# Tuning a minibinder against a Gammaproteobacteria thioesterase

The target is a thioesterase from Gammaproteobacteria.

Target sequence: MGAMTPTVRANVKAWECDVMEHMNVQHYLARSAETVGQLEAILGLSTEPKLALLHRTERVLYMREMRNGDSYTVYTGIFSMGESTLTTFSETHNLDANTIAARFVIDLQLVNIDTCEPVPFPETAHRKAQRIIIEPPEDLRPKQTLVQPPQRDLATAKKYNLFDTACGTIEPWECDARGHLHPRFFMSRCSDAVTHLQRQYGLTPAYRKKHGLGSAALEYNIEFHQTLKAGDALMTKSGLRDISGKTQRFFHWLMNAASGQTVATVETTGTLFDFESRKSVPIPDDLRAMAEHCTVEF

Starting binder: SSPIRELLDYLEELQAEKPPSDFSKSEFRKIVVLFNKVRDRDKSEDGQRIFALARKFLLNNGTQAQFEEIIDFARKVVSS

Computed backbone of the complex, before any changes:
């Protein structure tokens, strides 16, 4: 039985914070992506320029906010390692608040970067992995069941009248060293998308300000199907999955606008909270009927 | 064409096929899309009135009377 190892040591910068002075959710993914590069080095894979660990899925649990200036360490271990697959676990520890701010479960696959075909891990990588193999924490919640549409394409999006939300062009500075859109910028598009989705049922910044409401992300589940490169046009189809209780679930299909192919699917869980009481609240009653119309069943 | 015309065209298509009690969730969602286009792209007094009528229709889960009120007013606006 191994132990987790530090893979990122950093602090929260002022420019990483939102209007609430908390680190924005996309910057958590920037640090979880840095962990993959550290794992490549730990496993002895950095000397193989044609091999890379690609994200297949990522689950992010946001547990506590981090504030400007907080110091934190990301600790990382391995849940399991298959022939070409790797499931990692990371925790973001806020050293100044003495809290766990976030957890990440990432499914990775070793591929040849030219062919995108799976490649088996060398035996040396398996031996090196043993030192950081861990058991899942007892309090790690099961992964949410993701939506199962008949197809994830433009025809299905039209049939179900999904909402057009985030769109734009991928820029070179948004890409990783291999020229592919960095995982954090999928998250940034989801942040754009949820804003445009919430407007459909009247949950706007003005409404939240008038009613003293904040919002918080709780969980993201990302499936990566294809890559995007600089110059690619991205579009997003979105819908509301569930509004029961004190949480809301959203889904987004991030698509290559030229091909119409879905490159990533994201499901997010968020909550509203009352600024005065600091407690989670359900969708306000005056918005509920409109939000029900925005809910999609496949 | 104008956001009001787009909304009217779709509502008339539905009117020819079925009553609002038979609209699917997807059909209601398309009405939401179209009425929000009116809110965002038509700031005239007529656009604001259409938005208010459509909102009332959606909040009441689509009564026949409210459906026809939207269509009647939108027809007047489009024809003027």
């Amino acid at each position: 039985m191994g132990a987790m190892t530090p893979t990122v040591r950093a602090n929260v910068k002022a420019w990483e914070c939102d209007v609430m002075e908390h680190m924005n959710v996309q910057h958590y993914l920037a640090r979880s992506a840095e962990t993959v590069g550290q794992l490549e080095a730990i496993l002895g894979l950095s000397t193989e320029p044609k091999l890379a660990l690609l994200h297949r899925t990522e689950r992010v649990l946001y547990m506590r906010e981090m504030r400007n200036g907080d110091s934190y360490t990301v600790y990382t271990g391995i849940f399991s390692m298959g022939e070409s697959t790797l499931t990692t676990f990371s925790e973001t520890h806020n050293l100044d608040a003495n809290t766990i701010a976030a957890r990440f479960v990432i499914d990775l696959q070793l591929v040849n970067i030219d062919t995108c075909e799976p490649v088996p891990f060398p035996e040396t990588a398996h031996r090196k992995a043993q030192r950081i193999i861990i058991e899942p924490p007892e309090d790690l919640r099961p992964k949410q069941t993701l939506v199962q549409p008949p197809q994830r394409d433009l025809a299905t999006a039209k049939k179900y009248n999904l909402f057009d939300t985030a769109c734009g062009t991928i820029e070179p500075w948004e890409c990783d060293a291999r020229g592919h859109l960095h995982p954090r910028f999928f998250m940034s598009r989801c942040s754009d998308a949820v804003t445009h989705l919430q407007r459909q049922y009247g949950l706007t910044p003005a409404y939240r300000k008038k009613h003293g409401l904040g919002s918080a992300a709780l969980e993201y589940n990302i499936e990566f199907h294809q890559t995007l490169k600089a110059g690619d046009a991205l579009m997003t189809k979105s819908g509301l999955r569930d509004i029961s209780g004190k949480t809301q679930r959203f889904f987004h299909w991030l698509m290559n606008a030229a091909s119409g192919q879905t490159v990533a699917t994201v499901e997010t869980t968020g909550t509203l909270f009352d600024f005065e009481s600091r407690k989670s609240v359900p969708i306000p009653d005056d918005l509920r009927a409109m939000a029900e119309h925005c809910t999609v069943e496949f | 064409s104008s956001p009001i015309r787009e909304l009217l065209d779709y509502l008339e298509e539905l009117q020819a096929e079925k009553p609002p009690s038979d609209f699917s969730k997807s059909e209601f969602r398309k009405i939401v899309v179209l009425f929000n286009k009116v809110r965002d792209r038509d700031k005239s007094e007529d656009g604001q009135r259409i938005f208010a009528l459509a909102r009332k229709f959606l909040l009441n889960n689509g009564t026949q009377a409210q459906f026809e009120e939207i269509i009647d007013f939108a027809r007047k606006v489009v024809s003027s």

All structures and binding outcomes here are computed predictions, not measurements.

## Step 1: F28R

In the F28R variant, predicted recognition of the target is essentially intact. Phe28, on the binder's second helix, rests against the target's His293, which arginine only grazes. Elsewhere, the binder's Lys25 gains a salt bridge to the target's Glu297, possibly offsetting the loss. The starting sequence remains the working design.

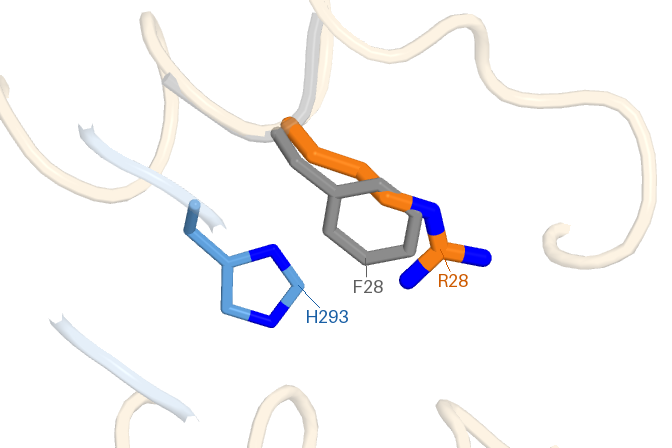
F28R beside the target's His293, with the old side chain in gray, the new one in orange and target residues in blue. These views use one predicted model apiece and draw its polar contacts as dashes; only those that persist from model to model count as bonds in the text.

## Step 2: V33K

Against the target, the V33K variant is predicted to perform better than the working design. Val33, also on helix 2, touches the target's Phe163. Lysine keeps that contact, reaches Asn161 and hydrogen-bonds to the backbone of Leu162. Its long carbon chain and polar tip seem to suit a loop offering both a ring and an accessible backbone. V33K is carried forward.

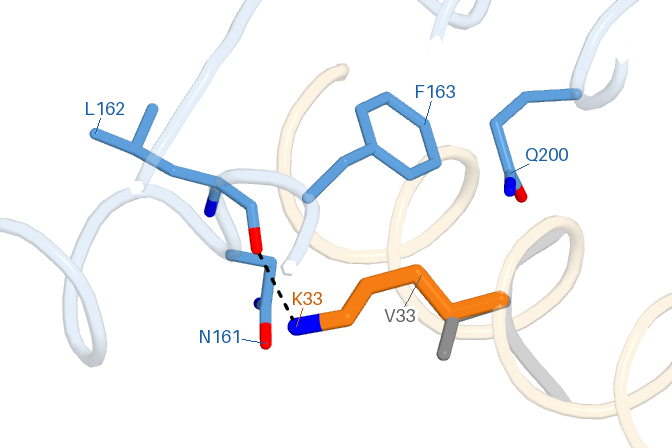
V33K with the target's Asn161, Leu162, Phe163 and Gln200.

## Step 3: V32Q

Applied to this binder, V32Q is predicted to be detrimental to binding. Val32 on helix 2 nestles among the target's Phe163, Met290 and His293. Glutamine stays against Met290 and hydrogen-bonds to the backbones of Gln200 and Met290, but gives up both rings. The binder's Arg29 also picks up His293. The new bonds apparently cannot repay the lost nonpolar packing, and Val32 stays.

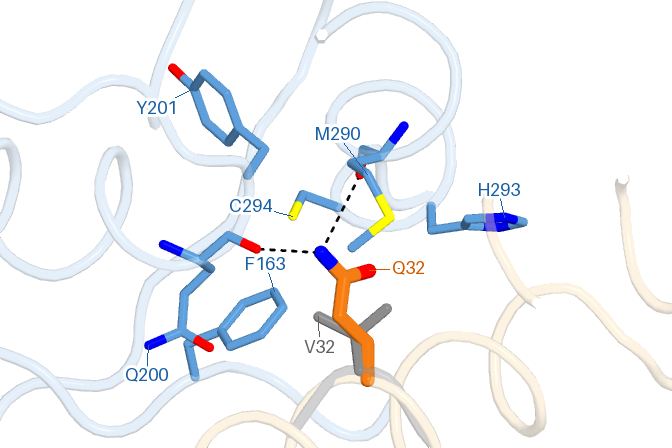
V32Q among the target's Phe163, Gln200, Met290 and His293.

## Step 4: K33L+L58F

In silico, the K33L+L58F variant's affinity declines sharply relative to the working design. Leu33 still meets the target's Asn161 and Phe163 but cannot hydrogen-bond to Leu162. On helix 3, Phe58 retains contact with the target's Met290 and His293 while losing Leu58's backbone hydrogen bond to His293.

The binder's Val32 also parts from His293, and its Leu59 from Met290, suggesting that the larger ring disturbs the fit. Either replacement could be responsible, and neither is kept.

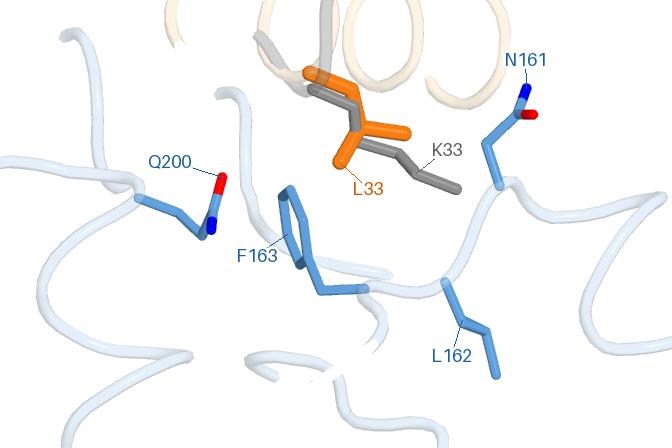
K33L with the target's Asn161, Leu162, Phe163 and Gln200.

## Step 5: R29I

Taken alone, the R29I variant may well bind much less tightly than the working design, according to the prediction. Arg29 on helix 2 hydrogen-bonds to the backbones of the target's Tyr160 and Thr295 and lies against Asn161, Phe163, Cys294 and Val296, tying separate stretches of the target together. With isoleucine, the binder cannot be placed reliably. A short, nonpolar side chain presumably cannot make that bridge, so Arg29 stays.

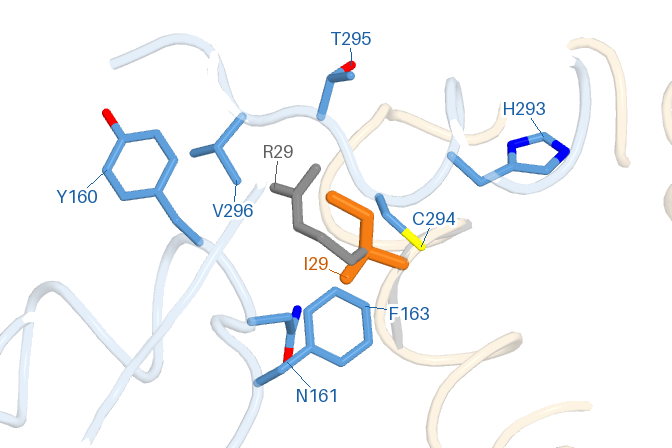
R29I laid onto the earlier design's pose, near the target's Tyr160, Phe163 and Thr295.

## Step 6: R55K

For R55K, computed binding is about steady. Arg55 on helix 3 just brushes the target's Asp286, and lysine makes no lasting contact. The replacement preserves the positive charge at what looks like a peripheral position. The working design is unchanged.

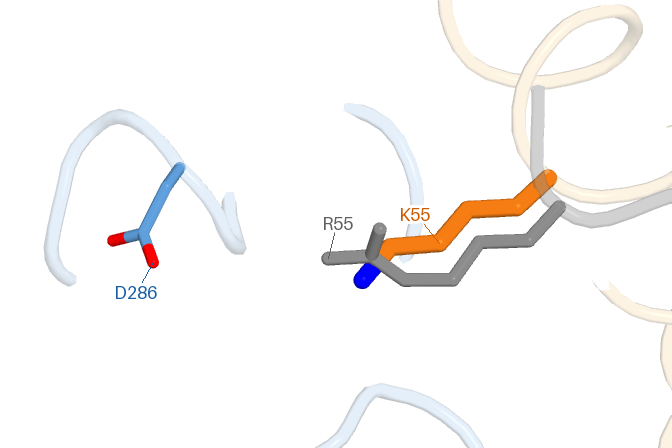
R55K near the target's Asp286.

## Step 7: N36D

In the N36D variant, predicted recognition of the target is far poorer. Asn36 on helix 2 hydrogen-bonds to both the backbone and the side chain of the target's Gln200. The aspartate variant finds no dependable binding position. Aspartate has nearly the same shape but is charged and lacks the amide's hydrogen-bond donor, so size alone appears insufficient. Asn36 is retained.

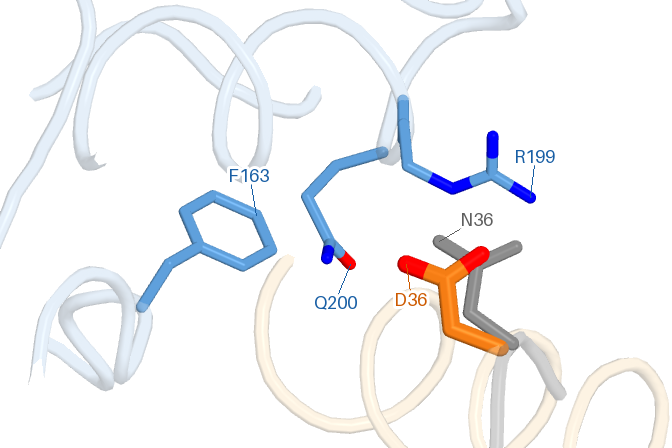
N36D laid onto the earlier design's pose, with the target's Phe163, Arg199 and Gln200.

## Step 8: K25H+N36T

Against the target, the K25H+N36T variant is predicted to perform much worse than the working design. Both replacements shorten hydrogen-bonding residues on helix 2: Lys25 bonds to the target's Thr295, and Asn36 to its Gln200. How the variant would sit is uncertain. Step 7 makes the loss of asparagine a plausible cause, but the histidine's effect cannot be separated out. Both are dropped.

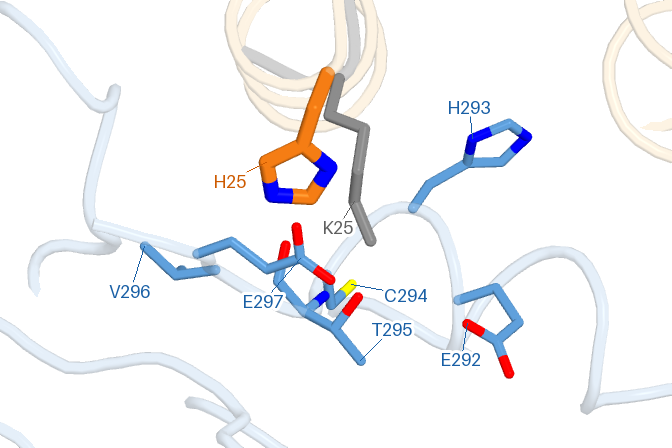
K25H laid onto the earlier design's pose, beside the target's Glu292 through Glu297.

## Step 9: R29A

Applied to this binder, R29A is predicted to be highly detrimental to binding. Alanine removes the side chain that links the target's Tyr160 and Thr295, and again no trustworthy arrangement emerges. Since alanine is unlikely to crowd anything, the shared problem with isoleucine is probably the missing reach and hydrogen bonding. Arg29 remains.

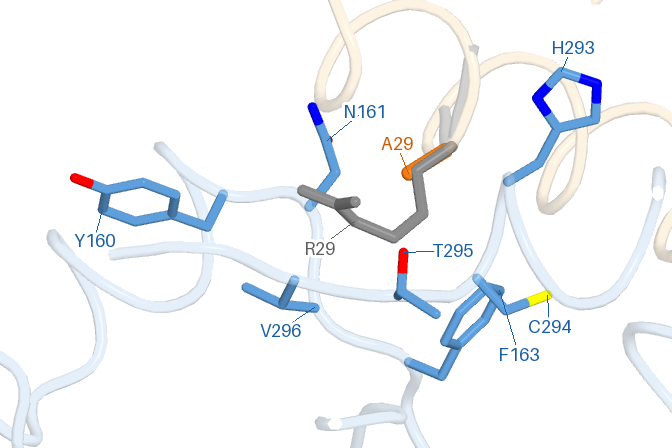
R29A laid onto the earlier design's pose, near the target's Tyr160, Phe163 and Thr295.

## Step 10: S26R

In silico, the S26R variant's affinity falls far below that of the working design. Ser26 on helix 2 sits against the target's Tyr160 and hydrogen-bonds to Asn161 and the backbone of Lys159. Arginine still touches Tyr160 and Asn161, but of the hydrogen bonds only the main-chain link to Asn161 survives. Added contact between the binder's Asn36 and the target's Gln200 does not compensate. This spot seems to need a small hydroxyl-bearing side chain, and serine stays.

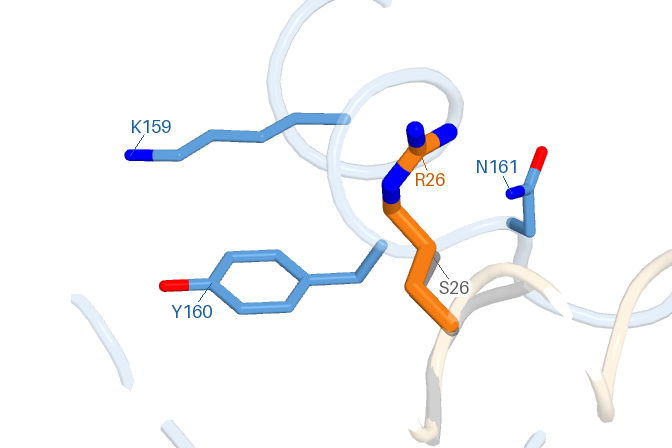
S26R with the target's Lys159, Tyr160 and Asn161.

## Step 11: K30G+T63D

The prediction is that the K30G+T63D variant may well bind more tightly than the working design. Lys30 on helix 2 leans on the target's Asn161, which glycine scarcely reaches. Position 63, in a binder loop, makes no consistent target contact as threonine or aspartate.

Elsewhere, the binder's Lys25 gains a hydrogen bond to the backbone of the target's Glu292, and its Asn36 settles against Gln200. The helix may be seating better, but the contacts do not reveal which replacement helps. Both join V33K in the working design.

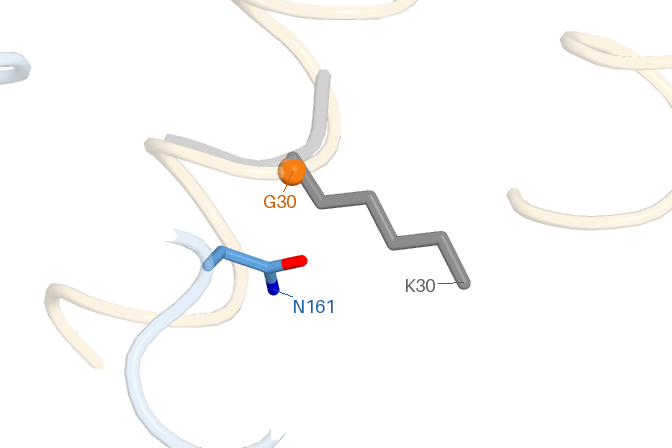
K30G beside the target's Asn161.

## Step 12: S26M+F35Y

For S26M+F35Y, computed binding is lower. Like arginine, Met26 touches the target's Tyr160 and Asn161 and keeps the main-chain bond, but loses serine's side-chain hydrogen bonds. Farther along helix 2, Tyr35 meets the target's Met290 just as phenylalanine does, and the binder's Lys25 gains contact with Thr295. Losing serine is the likelier cause given step 10, though tyrosine may contribute. Neither is adopted.

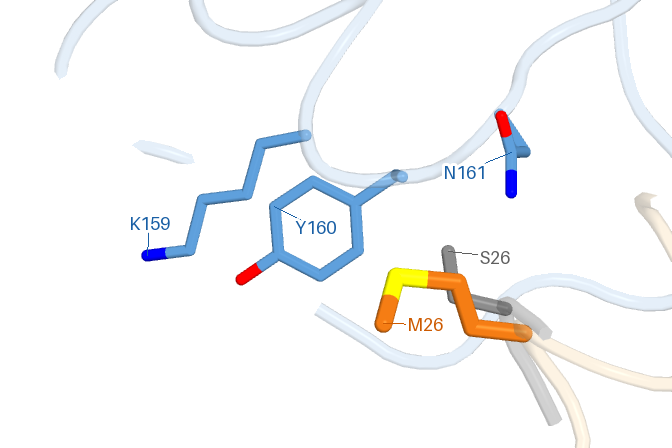
S26M with the target's Lys159, Tyr160 and Asn161.

## Step 13: F35M

In the F35M variant, predicted recognition of the target is better. Phenylalanine and methionine both lie against the target's Met290, so the contacts alone do not explain the gain. A flexible nonpolar chain may simply fit more comfortably than a rigid ring. F35M enters the working design.

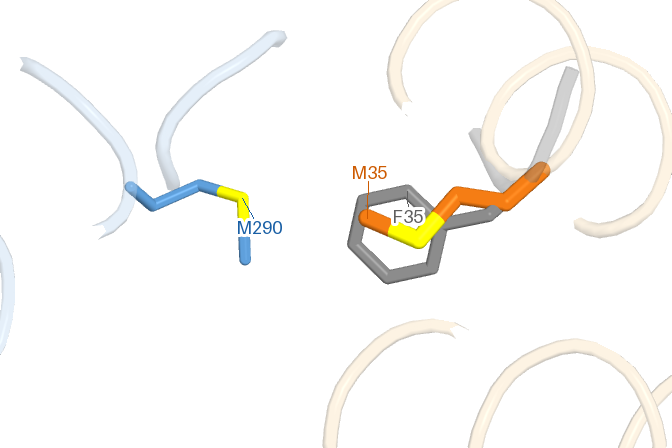
F35M beside the target's Met290.

## Step 14: N36L

Against the target, the N36L variant is predicted to perform far worse than the working design. Leucine touches the target's Gln200 but cannot reproduce asparagine's hydrogen bonds, and the binder's Met35 loses contact with Met290. As with aspartate, similar size seems no substitute for the amide. The replacement is discarded.

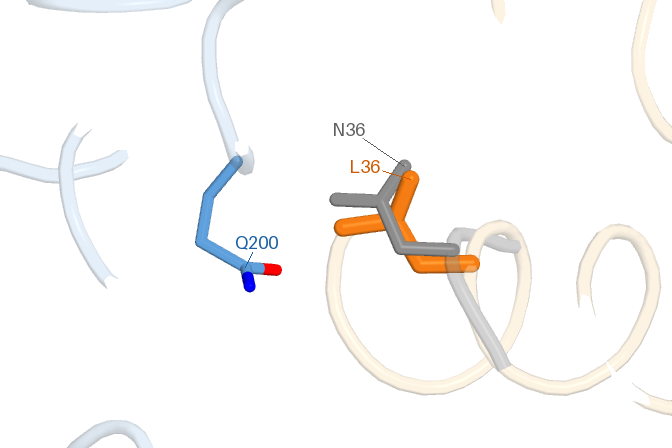
N36L beside the target's Gln200.

## Step 15: N36A

Applied to this binder, N36A is predicted to be detrimental to binding. Alanine also touches the target's Gln200 without hydrogen-bonding to it. The binder's Val32 gains contact with Gln200 and Met290, while its Lys33 no longer lies against Leu162. The penalty is milder than leucine's, perhaps because a small side chain lets its neighbors adjust. Asn36 stays.

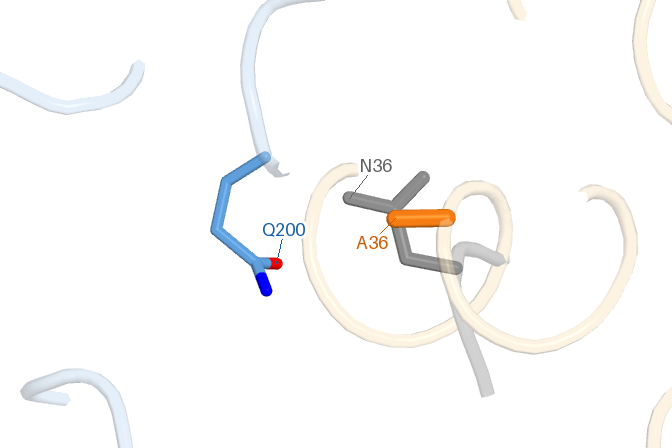
N36A beside the target's Gln200.

## Step 16: G30Q

In silico, the G30Q variant's affinity declines relative to the working design. Where glycine hardly meets the target's Asn161, glutamine hydrogen-bonds to it, as does the binder's Lys33. The binder's Val32 and Arg55 also gain contact with Gln200 and Met290, respectively.

However, the binder's Ser26 loses its side-chain bonds to Lys159 and Asn161 and its contact with Tyr160. The new interactions appear to displace more valuable ones, so Gly30 is kept.

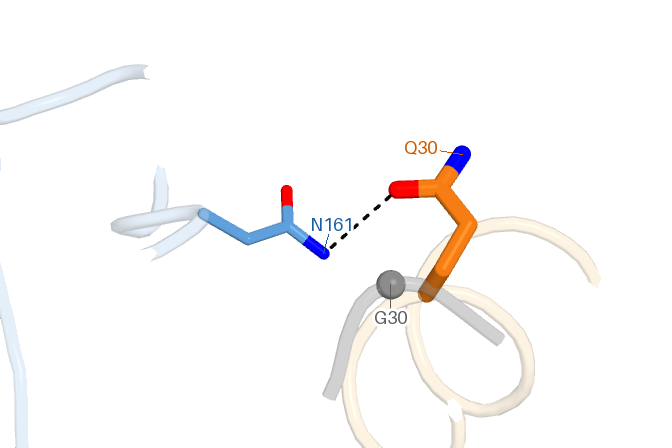
G30Q beside the target's Asn161.

## The final design

The best design overall carries K30G+V33K+F35M+T63D. It is predicted to bind far better than the starting binder, with a confidently modelled interface.

Final sequence: SSPIRELLDYLEELQAEKPPSDFSKSEFRGIVKLMNKVRDRDKSEDGQRIFALARKFLLNNGDQAQFEEIIDFARKVVSS

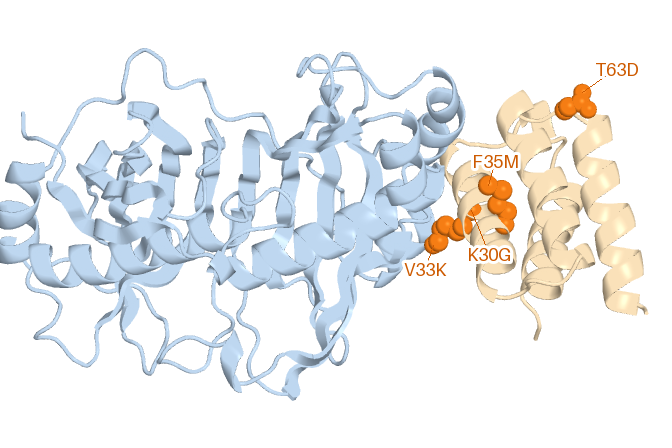
The final complex, with the target in pale blue, the binder in pale orange and the side chains that differ from the start as orange spheres.

## What this target wants

The predictions favor a binder whose second helix presents precise polar anchors. Position 26 wants a small serine for the target's Lys159 and Asn161. Position 29 wants arginine to span the backbones of Tyr160 and Thr295, and position 36 wants asparagine's amide for Gln200. Lysine at 33 adds both packing against Phe163 and a hydrogen bond to Leu162.

Around the target's Phe163, Met290 and His293, the predictions favor modest nonpolar side chains: the binder's Val32 and Met35, supported by Leu58 and Leu59 on helix 3. Glycine at 30 does better than glutamine, although its original gain is shared with Asp63. Positions 28 and 55 tolerate the replacements tried.

The modelled results argue against enlarging position 26, shortening 29, removing the amide at 36 or putting glutamine at 32. They also warn against new hydrogen bonds that come at the expense of existing anchors or packing.